# Reading a nanobody interface with a bacterial sulfurtransferase

Our starting design was a nanobody that sat against the strands and adjoining loops of a bacterial rhodanese-related sulfurtransferase, mostly through CDR3.

Target sequence: MTMDVLAELQAWMASHCDGEWEHQYGVTIDTLDNPGWSVKIDLKDTKLLGVAFEEKTVDRSEKDWLACRVREATFEGYGGVFNLREILEVFLGWANASGAVPRPT

Starting nanobody: EVQLVESGGGLVQPGRSLTLSCAASGFTFSDNAMGWYRQAPGKQRELVAAIYDEGTRVADSVKGRFTISRDNAKNSIYLQMNSLRPEDTALYYCARHDARTIYGQVDYWGQGTQVTVSS

Computed backbone of the complex, before any changes:
Amino acid sequence: MTMDVLAELQAWMASHCDGEWEHQYGVTIDTLDNPGWSVKIDLKDTKLLGVAFEEKTVDRSEKDWLACRVREATFEGYGGVFNLREILEVFLGWANASGAVPRPT
Amino acid sequence: EVQLVESGGGLVQPGRSLTLSCAASGFTFSDNAMGWYRQAPGKQRELVAAIYDEGTRVADSVKGRFTISRDNAKNSIYLQMNSLRPEDTALYYCARHDARTIYGQVDYWGQGTQVTVSS
């Protein structure tokens, strides 16, 4: 365990709050009827827009799976009931590699 | 436009076999996992089997009796149903998963084909 995904997601969100972006865009975390998690993060007017993302799919079990992609200027992460942290790690790992995540405070 | 067309349903006696087929069109077939779901009257729709590439998932209630398969050249999936029982009676739907995962959400449903198992 090396990353506080909540702190890093908060930092990423805060770094895009400029008085305009946060009124149109944001982060949505919801549940799936599957069951599981849905994470959608708007990329329009962020440093991640147009940055390449390699689709990731992991099928371990009914409660342990994920699928992440970028489509229509949106990061979309889906996963099983135990995969919320992993979805967020995929996003933040991508954002970090692209220089788009500020240092946590 | 995405289309999923099921066929092969019918009335059969217990212990017999059926093969369901689903022809898909309107999308790049290899981009999605596919599945068979069923809904009996008064019950929720449930997964029967799902497939992507080499990976398959089969519901416990039909394991050992039903087999899903896929032919990418024909944009089709199939469900071989052996040793049919009255409790297998349902409307069977072909479904496209939103992603390449066999555990993912369904984003398109076919019209369904009825399977009735009755003596």

Nothing here was measured; every structure and outcome is a prediction. Numbering runs sequentially along each chain, without an antibody scheme.

In CDR3, Asp98 formed salt bridges with target Arg69 and Arg71, and Arg100 with target Glu55. Thr101, Ile102 and Tyr103 gathered around target Asp59, while Gln105 lay against target Leu32 and Asn34. From CDR2, Arg57 paired with target Glu62.

Each variant carried substitutions in the nanobody and was compared with its template, the best design so far.

## Thr101 to Val and Tyr103 to Ile

Thr101 hydrogen-bonded to target Asp59 and touched Trp65, while Tyr103 covered target Asp59, Ser61, Glu62 and Trp65. With valine and isoleucine in their respective places, predicted affinity fell. No reliable pose emerged, and neither substitution could be blamed alone.

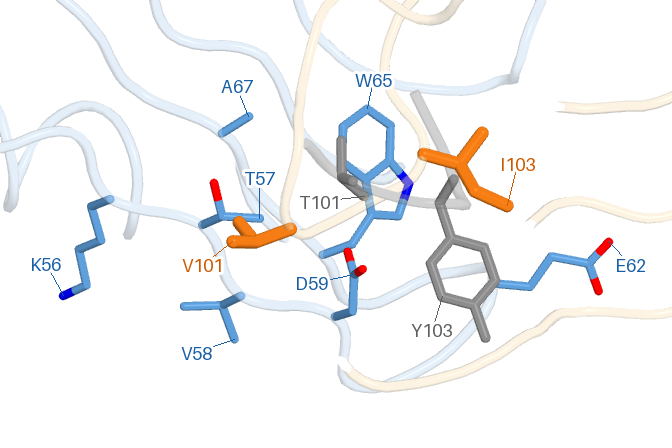
Thr101 to Val and Tyr103 to Ile are overlaid on the template's pose, with old side chains gray, new ones orange, and target residues, including Asp59 and Trp65, blue. Each close-up shows one of several predicted models, with close polar atoms joined by dashes; a bond that most other predictions lack is treated as absent in the text.

## Ile102 to Leu and Gln105 to Phe

Leucine replaced Ile102, which had a backbone hydrogen bond with target Asp59, and phenylalanine replaced Gln105, beside target Leu32 and Asn34. The pair was inferior by the score. Its placement was uncertain, so contacts could not explain why.

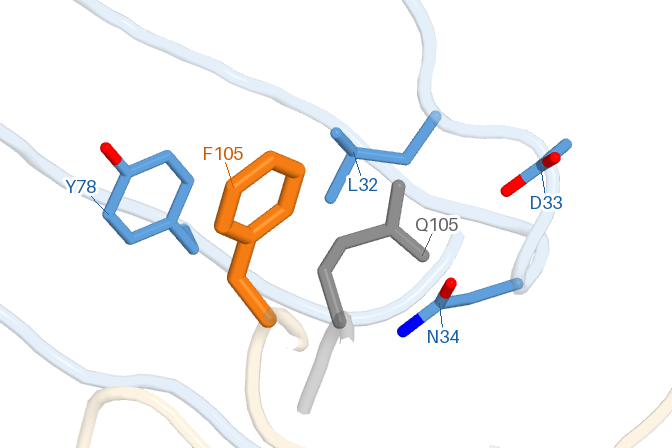
Gln105 to Phe appears with target Leu32, Asn34 and Tyr78.

## Tyr103 to Leu

Tyr103, which also had a backbone hydrogen bond with target Asn34, next became leucine on its own. Predicted binding was reduced, and the model settled on no pose. Leucine probably could not reproduce the broad aromatic surface that met target Trp65.

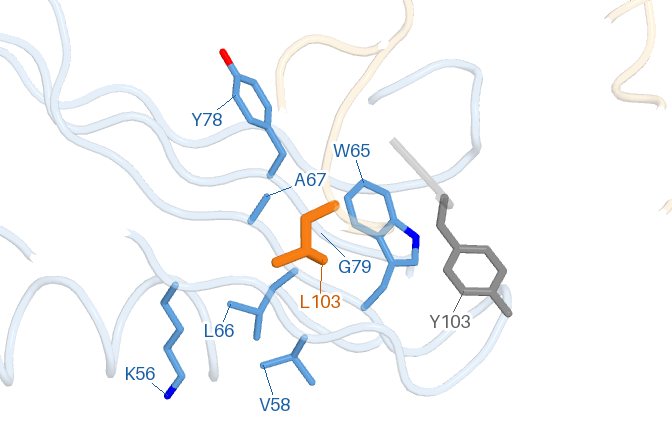
Tyr103 to Leu is overlaid on the template's pose near target Val58, Trp65 and Tyr78.

## Gln105 to Ser

Gln105, resting on target Leu32 and Asn34, was shortened to serine. By the model, this variant was less likely to bind. It had no dependable pose, but serine may have offered target Leu32 too little nonpolar surface.

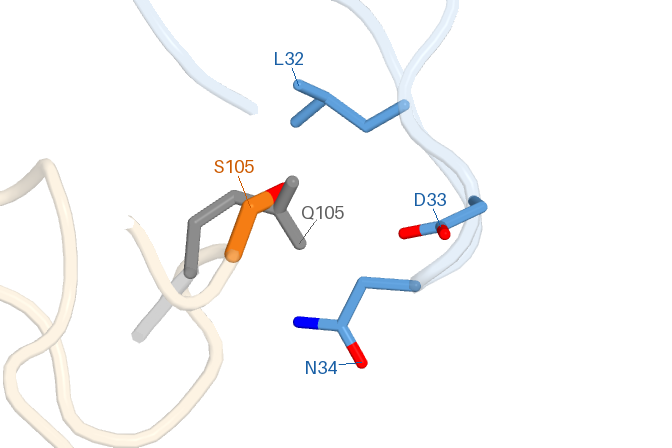
Gln105 to Ser is shown beside target Leu32, Asp33 and Asn34.

## Asn32 to Tyr and Gln105 to Pro

Asn32 in CDR1, with no lasting target contact, became tyrosine, while Gln105, against target Leu32 and Asn34, became proline. Predicted affinity rose, and both substitutions entered the template.

Pro105 touched target Leu32 and Tyr78, and nanobody Asp98 gained packing and a hydrogen bond with that tyrosine. Tyr32 found no steady partner. Proline may have stiffened the loop while supplying a compact nonpolar surface, although its effect was not isolated.

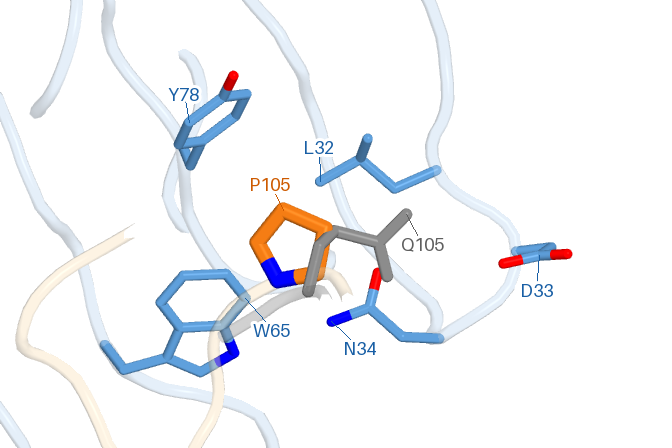
Gln105 to Pro is drawn with target Leu32, Asn34, Trp65 and Tyr78.

## Thr101 to Ile and Pro105 to Leu

Thr101, bonded to target Asp59 and now touching both Trp65 and Ala67, became isoleucine. Pro105, on target Leu32 and Tyr78, became leucine. Predicted binding was greatly reduced, with no trustworthy pose. Losing the hydroxyl, the rigid ring or both could have been responsible.

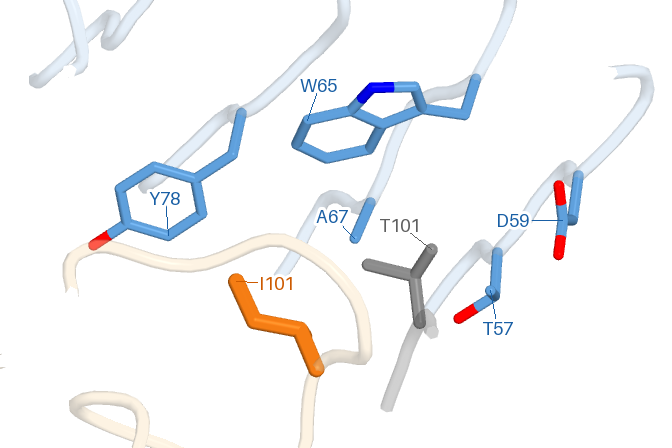
Thr101 to Ile appears among target Thr57, Asp59, Trp65 and Ala67.

## Tyr103 to Val and Pro105 to Ile

Valine replaced Tyr103 at the patch around target Trp65, and isoleucine replaced Pro105 beside target Leu32. This variant was far inferior by the score and could not be placed reliably. Branched side chains may have been poor substitutes for one or both rings.

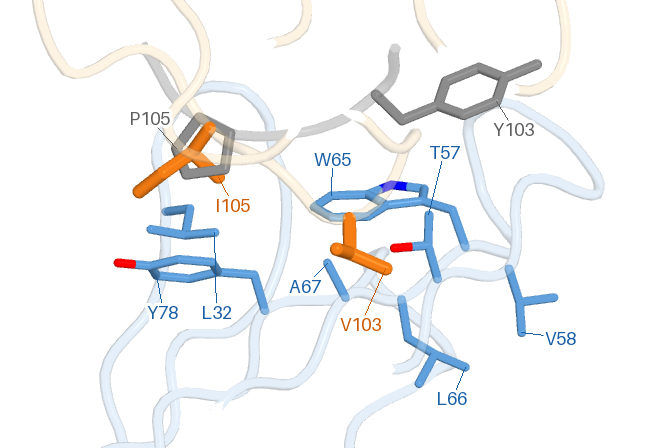
Tyr103 to Val and Pro105 to Ile are overlaid on the template's pose near target Leu32, Trp65 and Tyr78.

## Tyr103 to Lys

Tyr103, whose neighbours included the target's acidic Asp59 and Glu62, became lysine. Predicted affinity fell, and the pose was uncertain. A complementary charge apparently did not make up for the ring's packing.

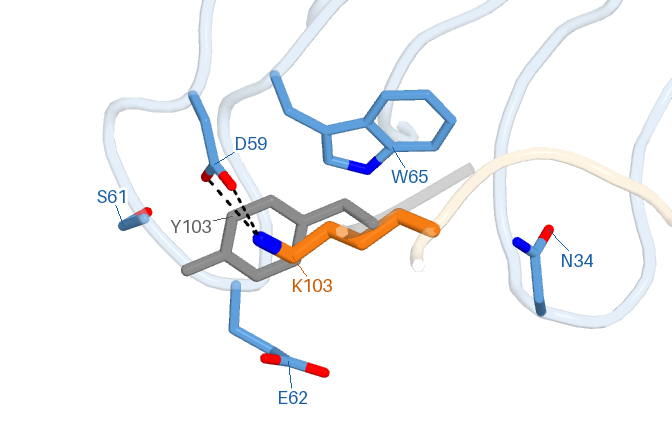
Tyr103 to Lys is shown with target Asp59, Glu62 and Trp65.

## Asp98 to Val

Asp98 had salt bridges to target Arg69 and Arg71, a backbone hydrogen bond with Arg69, and a hydrogen bond and packing with target Tyr78. When it became valine, predicted binding was greatly improved, and the variant became the template.

Val98 kept only the packing against target Tyr78. Nanobody Ile102 gained packing with target Asp59, and Pro105 traded target Tyr78 for Asn34. Why might losing salt bridges help? A charged group pays to shed water, so a nonpolar side chain may have suited this spot beside an aromatic ring better.

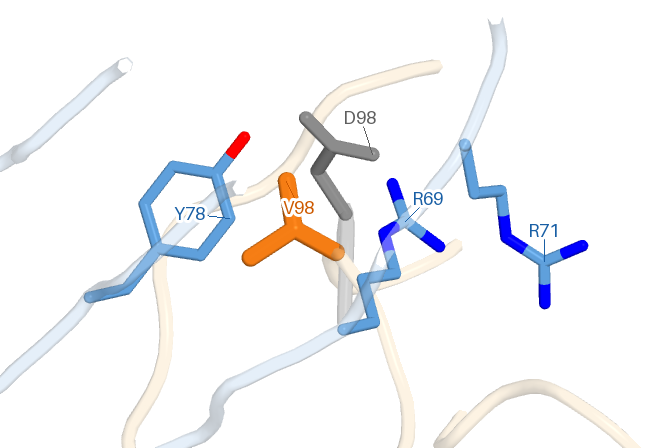
Asp98 to Val is drawn with target Arg69, Arg71 and Tyr78.

## Thr101 to Arg and Tyr103 to Val

Thr101 and Tyr103, both touching target Asp59 and Trp65, became arginine and valine. The model judged this variant far less likely to bind and gave it no convincing pose. Crowding by arginine and loss of the aromatic ring were both plausible causes.

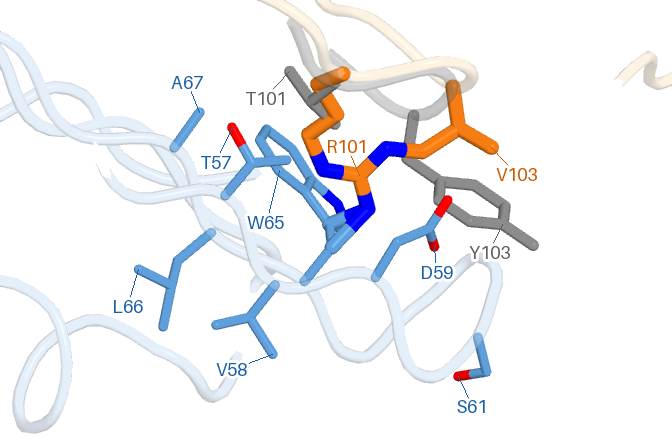
Thr101 to Arg and Tyr103 to Val appear near target Asp59, Trp65 and Ala67.

## Thr101 to Glu

Glutamate replaced Thr101, the hydrogen-bond partner of target Asp59. Predicted affinity fell steeply. No clear pose resulted, but a longer, negative side chain would probably have been repelled by that aspartate.

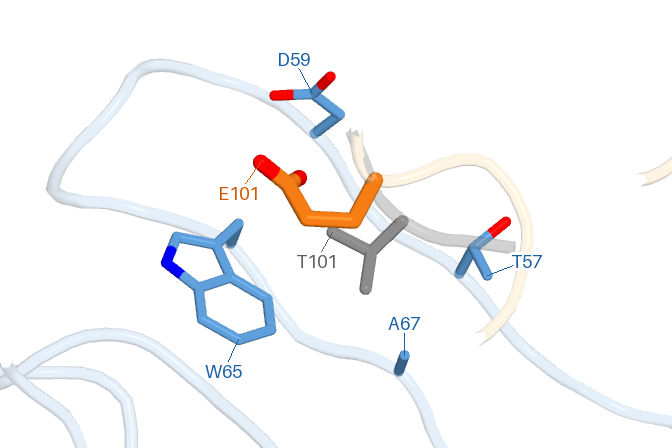
Thr101 to Glu is shown with target Thr57, Asp59, Trp65 and Ala67.

## Tyr103 to Gly

Tyr103, spread across target Asp59, Ser61, Glu62 and Trp65, became glycine. By the score, the result was far inferior, and its position was unresolved. Removing the side chain likely cost packing and loosened the loop.

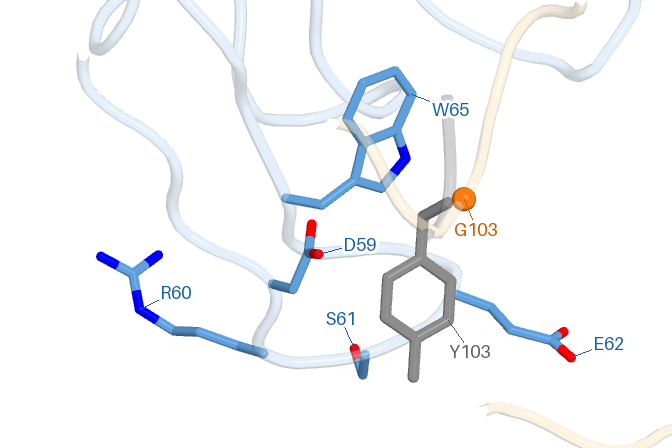
Tyr103 to Gly is overlaid on the template's pose beside target Asp59, Ser61, Glu62 and Trp65.

## Thr101 to Ile

Thr101, bonded to target Asp59 and nestled against Trp65 and Ala67, became isoleucine, this time alone. Predicted binding was sharply reduced.

Ile101 touched target Thr57, Asp59 and Trp65 without the hydrogen bond. Nanobody Ile102 lost its backbone bond with target Asp59, Arg100 lost its salt bridge to target Glu55, and Arg96 approached the like-charged target Arg69. New contacts from Gly104 to target Asn34 and Pro105 to target Trp65 did not compensate. Threonine's small size and hydroxyl probably helped seat the whole loop.

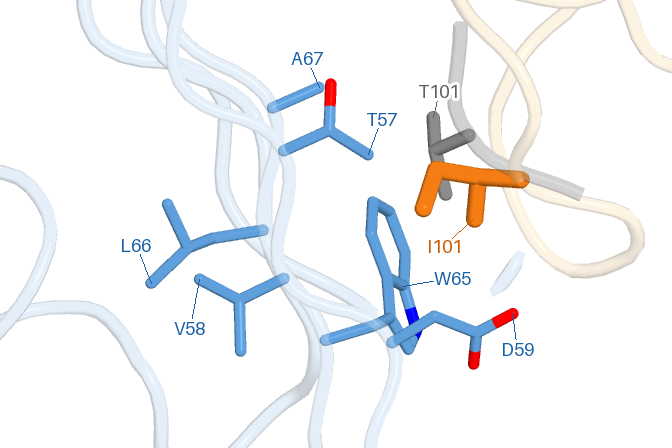
Thr101 to Ile is drawn among target Thr57, Asp59 and Trp65.

## Arg57 to Ser and Gly104 to Asp

Arg57, salt-bridged to target Glu62, became serine, and Gly104, which only grazed target Asn34 and Trp65, became aspartate. Predicted affinity fell a long way, leaving no credible pose. The lost charge pair or a side chain forced into a tight space could each have contributed.

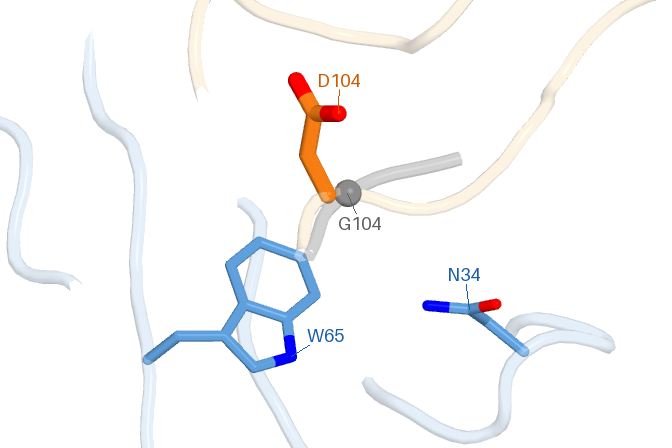
Gly104 to Asp appears beside target Asn34 and Trp65.

## Pro105 to His

Histidine replaced Pro105, which lay against target Leu32 and Asn34. The variant was much less likely to bind, by the model. Yet His105 kept both contacts and added hydrogen bonds to target Asp33 and Asn34. The contacts did not explain the loss; perhaps proline's backbone restraint mattered more.

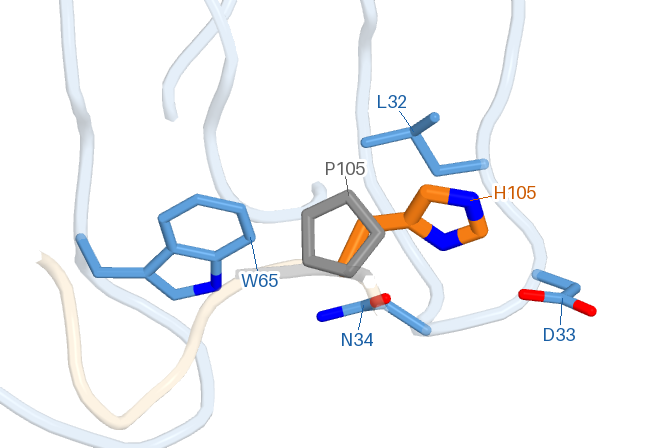
Pro105 to His is shown with target Leu32, Asp33 and Asn34.

## Tyr52 to Ser and Glu54 to Ser

Tyr52 and Glu54 in CDR2, neither in steady contact with the target, both became serine. The pair was superior by the score and was kept. Neither serine engaged the target, and nanobody Arg100 lost packing against target Glu55 while keeping its salt bridge, so the contacts left the gain unexplained.

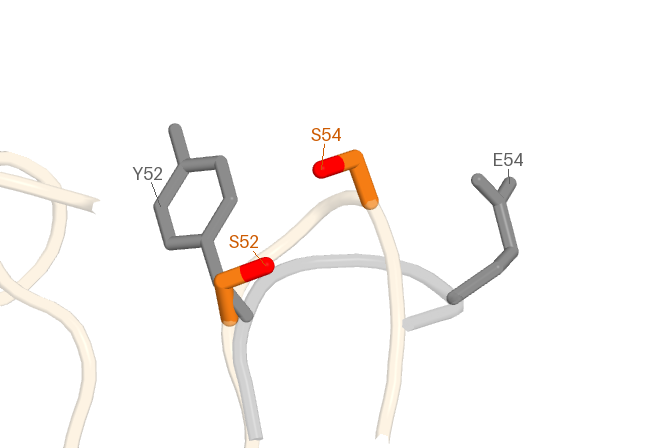
Tyr52 to Ser and Glu54 to Ser are shown with no target residue near enough to draw.

## The final design and what this target wants

The best design carried Asn32 to Tyr, Tyr52 to Ser, Glu54 to Ser, Asp98 to Val and Gln105 to Pro. It was far superior to the start by the score, with a confidently predicted interface.

Final nanobody: EVQLVESGGGLVQPGRSLTLSCAASGFTFSDYAMGWYRQAPGKQRELVAAISDSGTRVADSVKGRFTISRDNAKNSIYLQMNSLRPEDTALYYCARHVARTIYGPVDYWGQGTQVTVSS

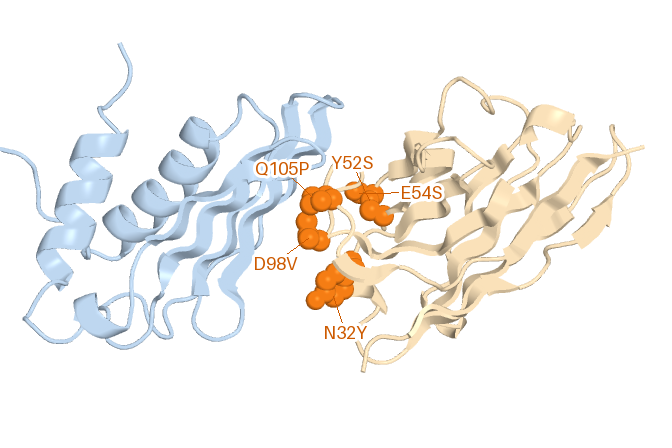
The final complex shows the target in pale blue, the nanobody in pale orange and the substituted side chains as orange spheres.

The predictions favored a CDR3 with small, hydroxyl-bearing Thr101 at target Asp59, a backbone bond there from Ile102, and aromatic Tyr103 over the target's Trp65 patch. On either side, they preferred nonpolar Val98 against target Tyr78 and compact, rigid Pro105 against target Leu32, Asn34 and Trp65. Around this core, nanobody Asp31, Arg57 and Arg100 paired with target Arg71, Glu62 and Glu55, respectively.

They disfavored acidic or larger nonpolar residues at nanobody position 101, loss of the ring at 103, serine or histidine at 105, and serine at 57 combined with aspartate at 104. At positions 98 and 105, they favored compact nonpolar side chains over ones that made more polar contacts.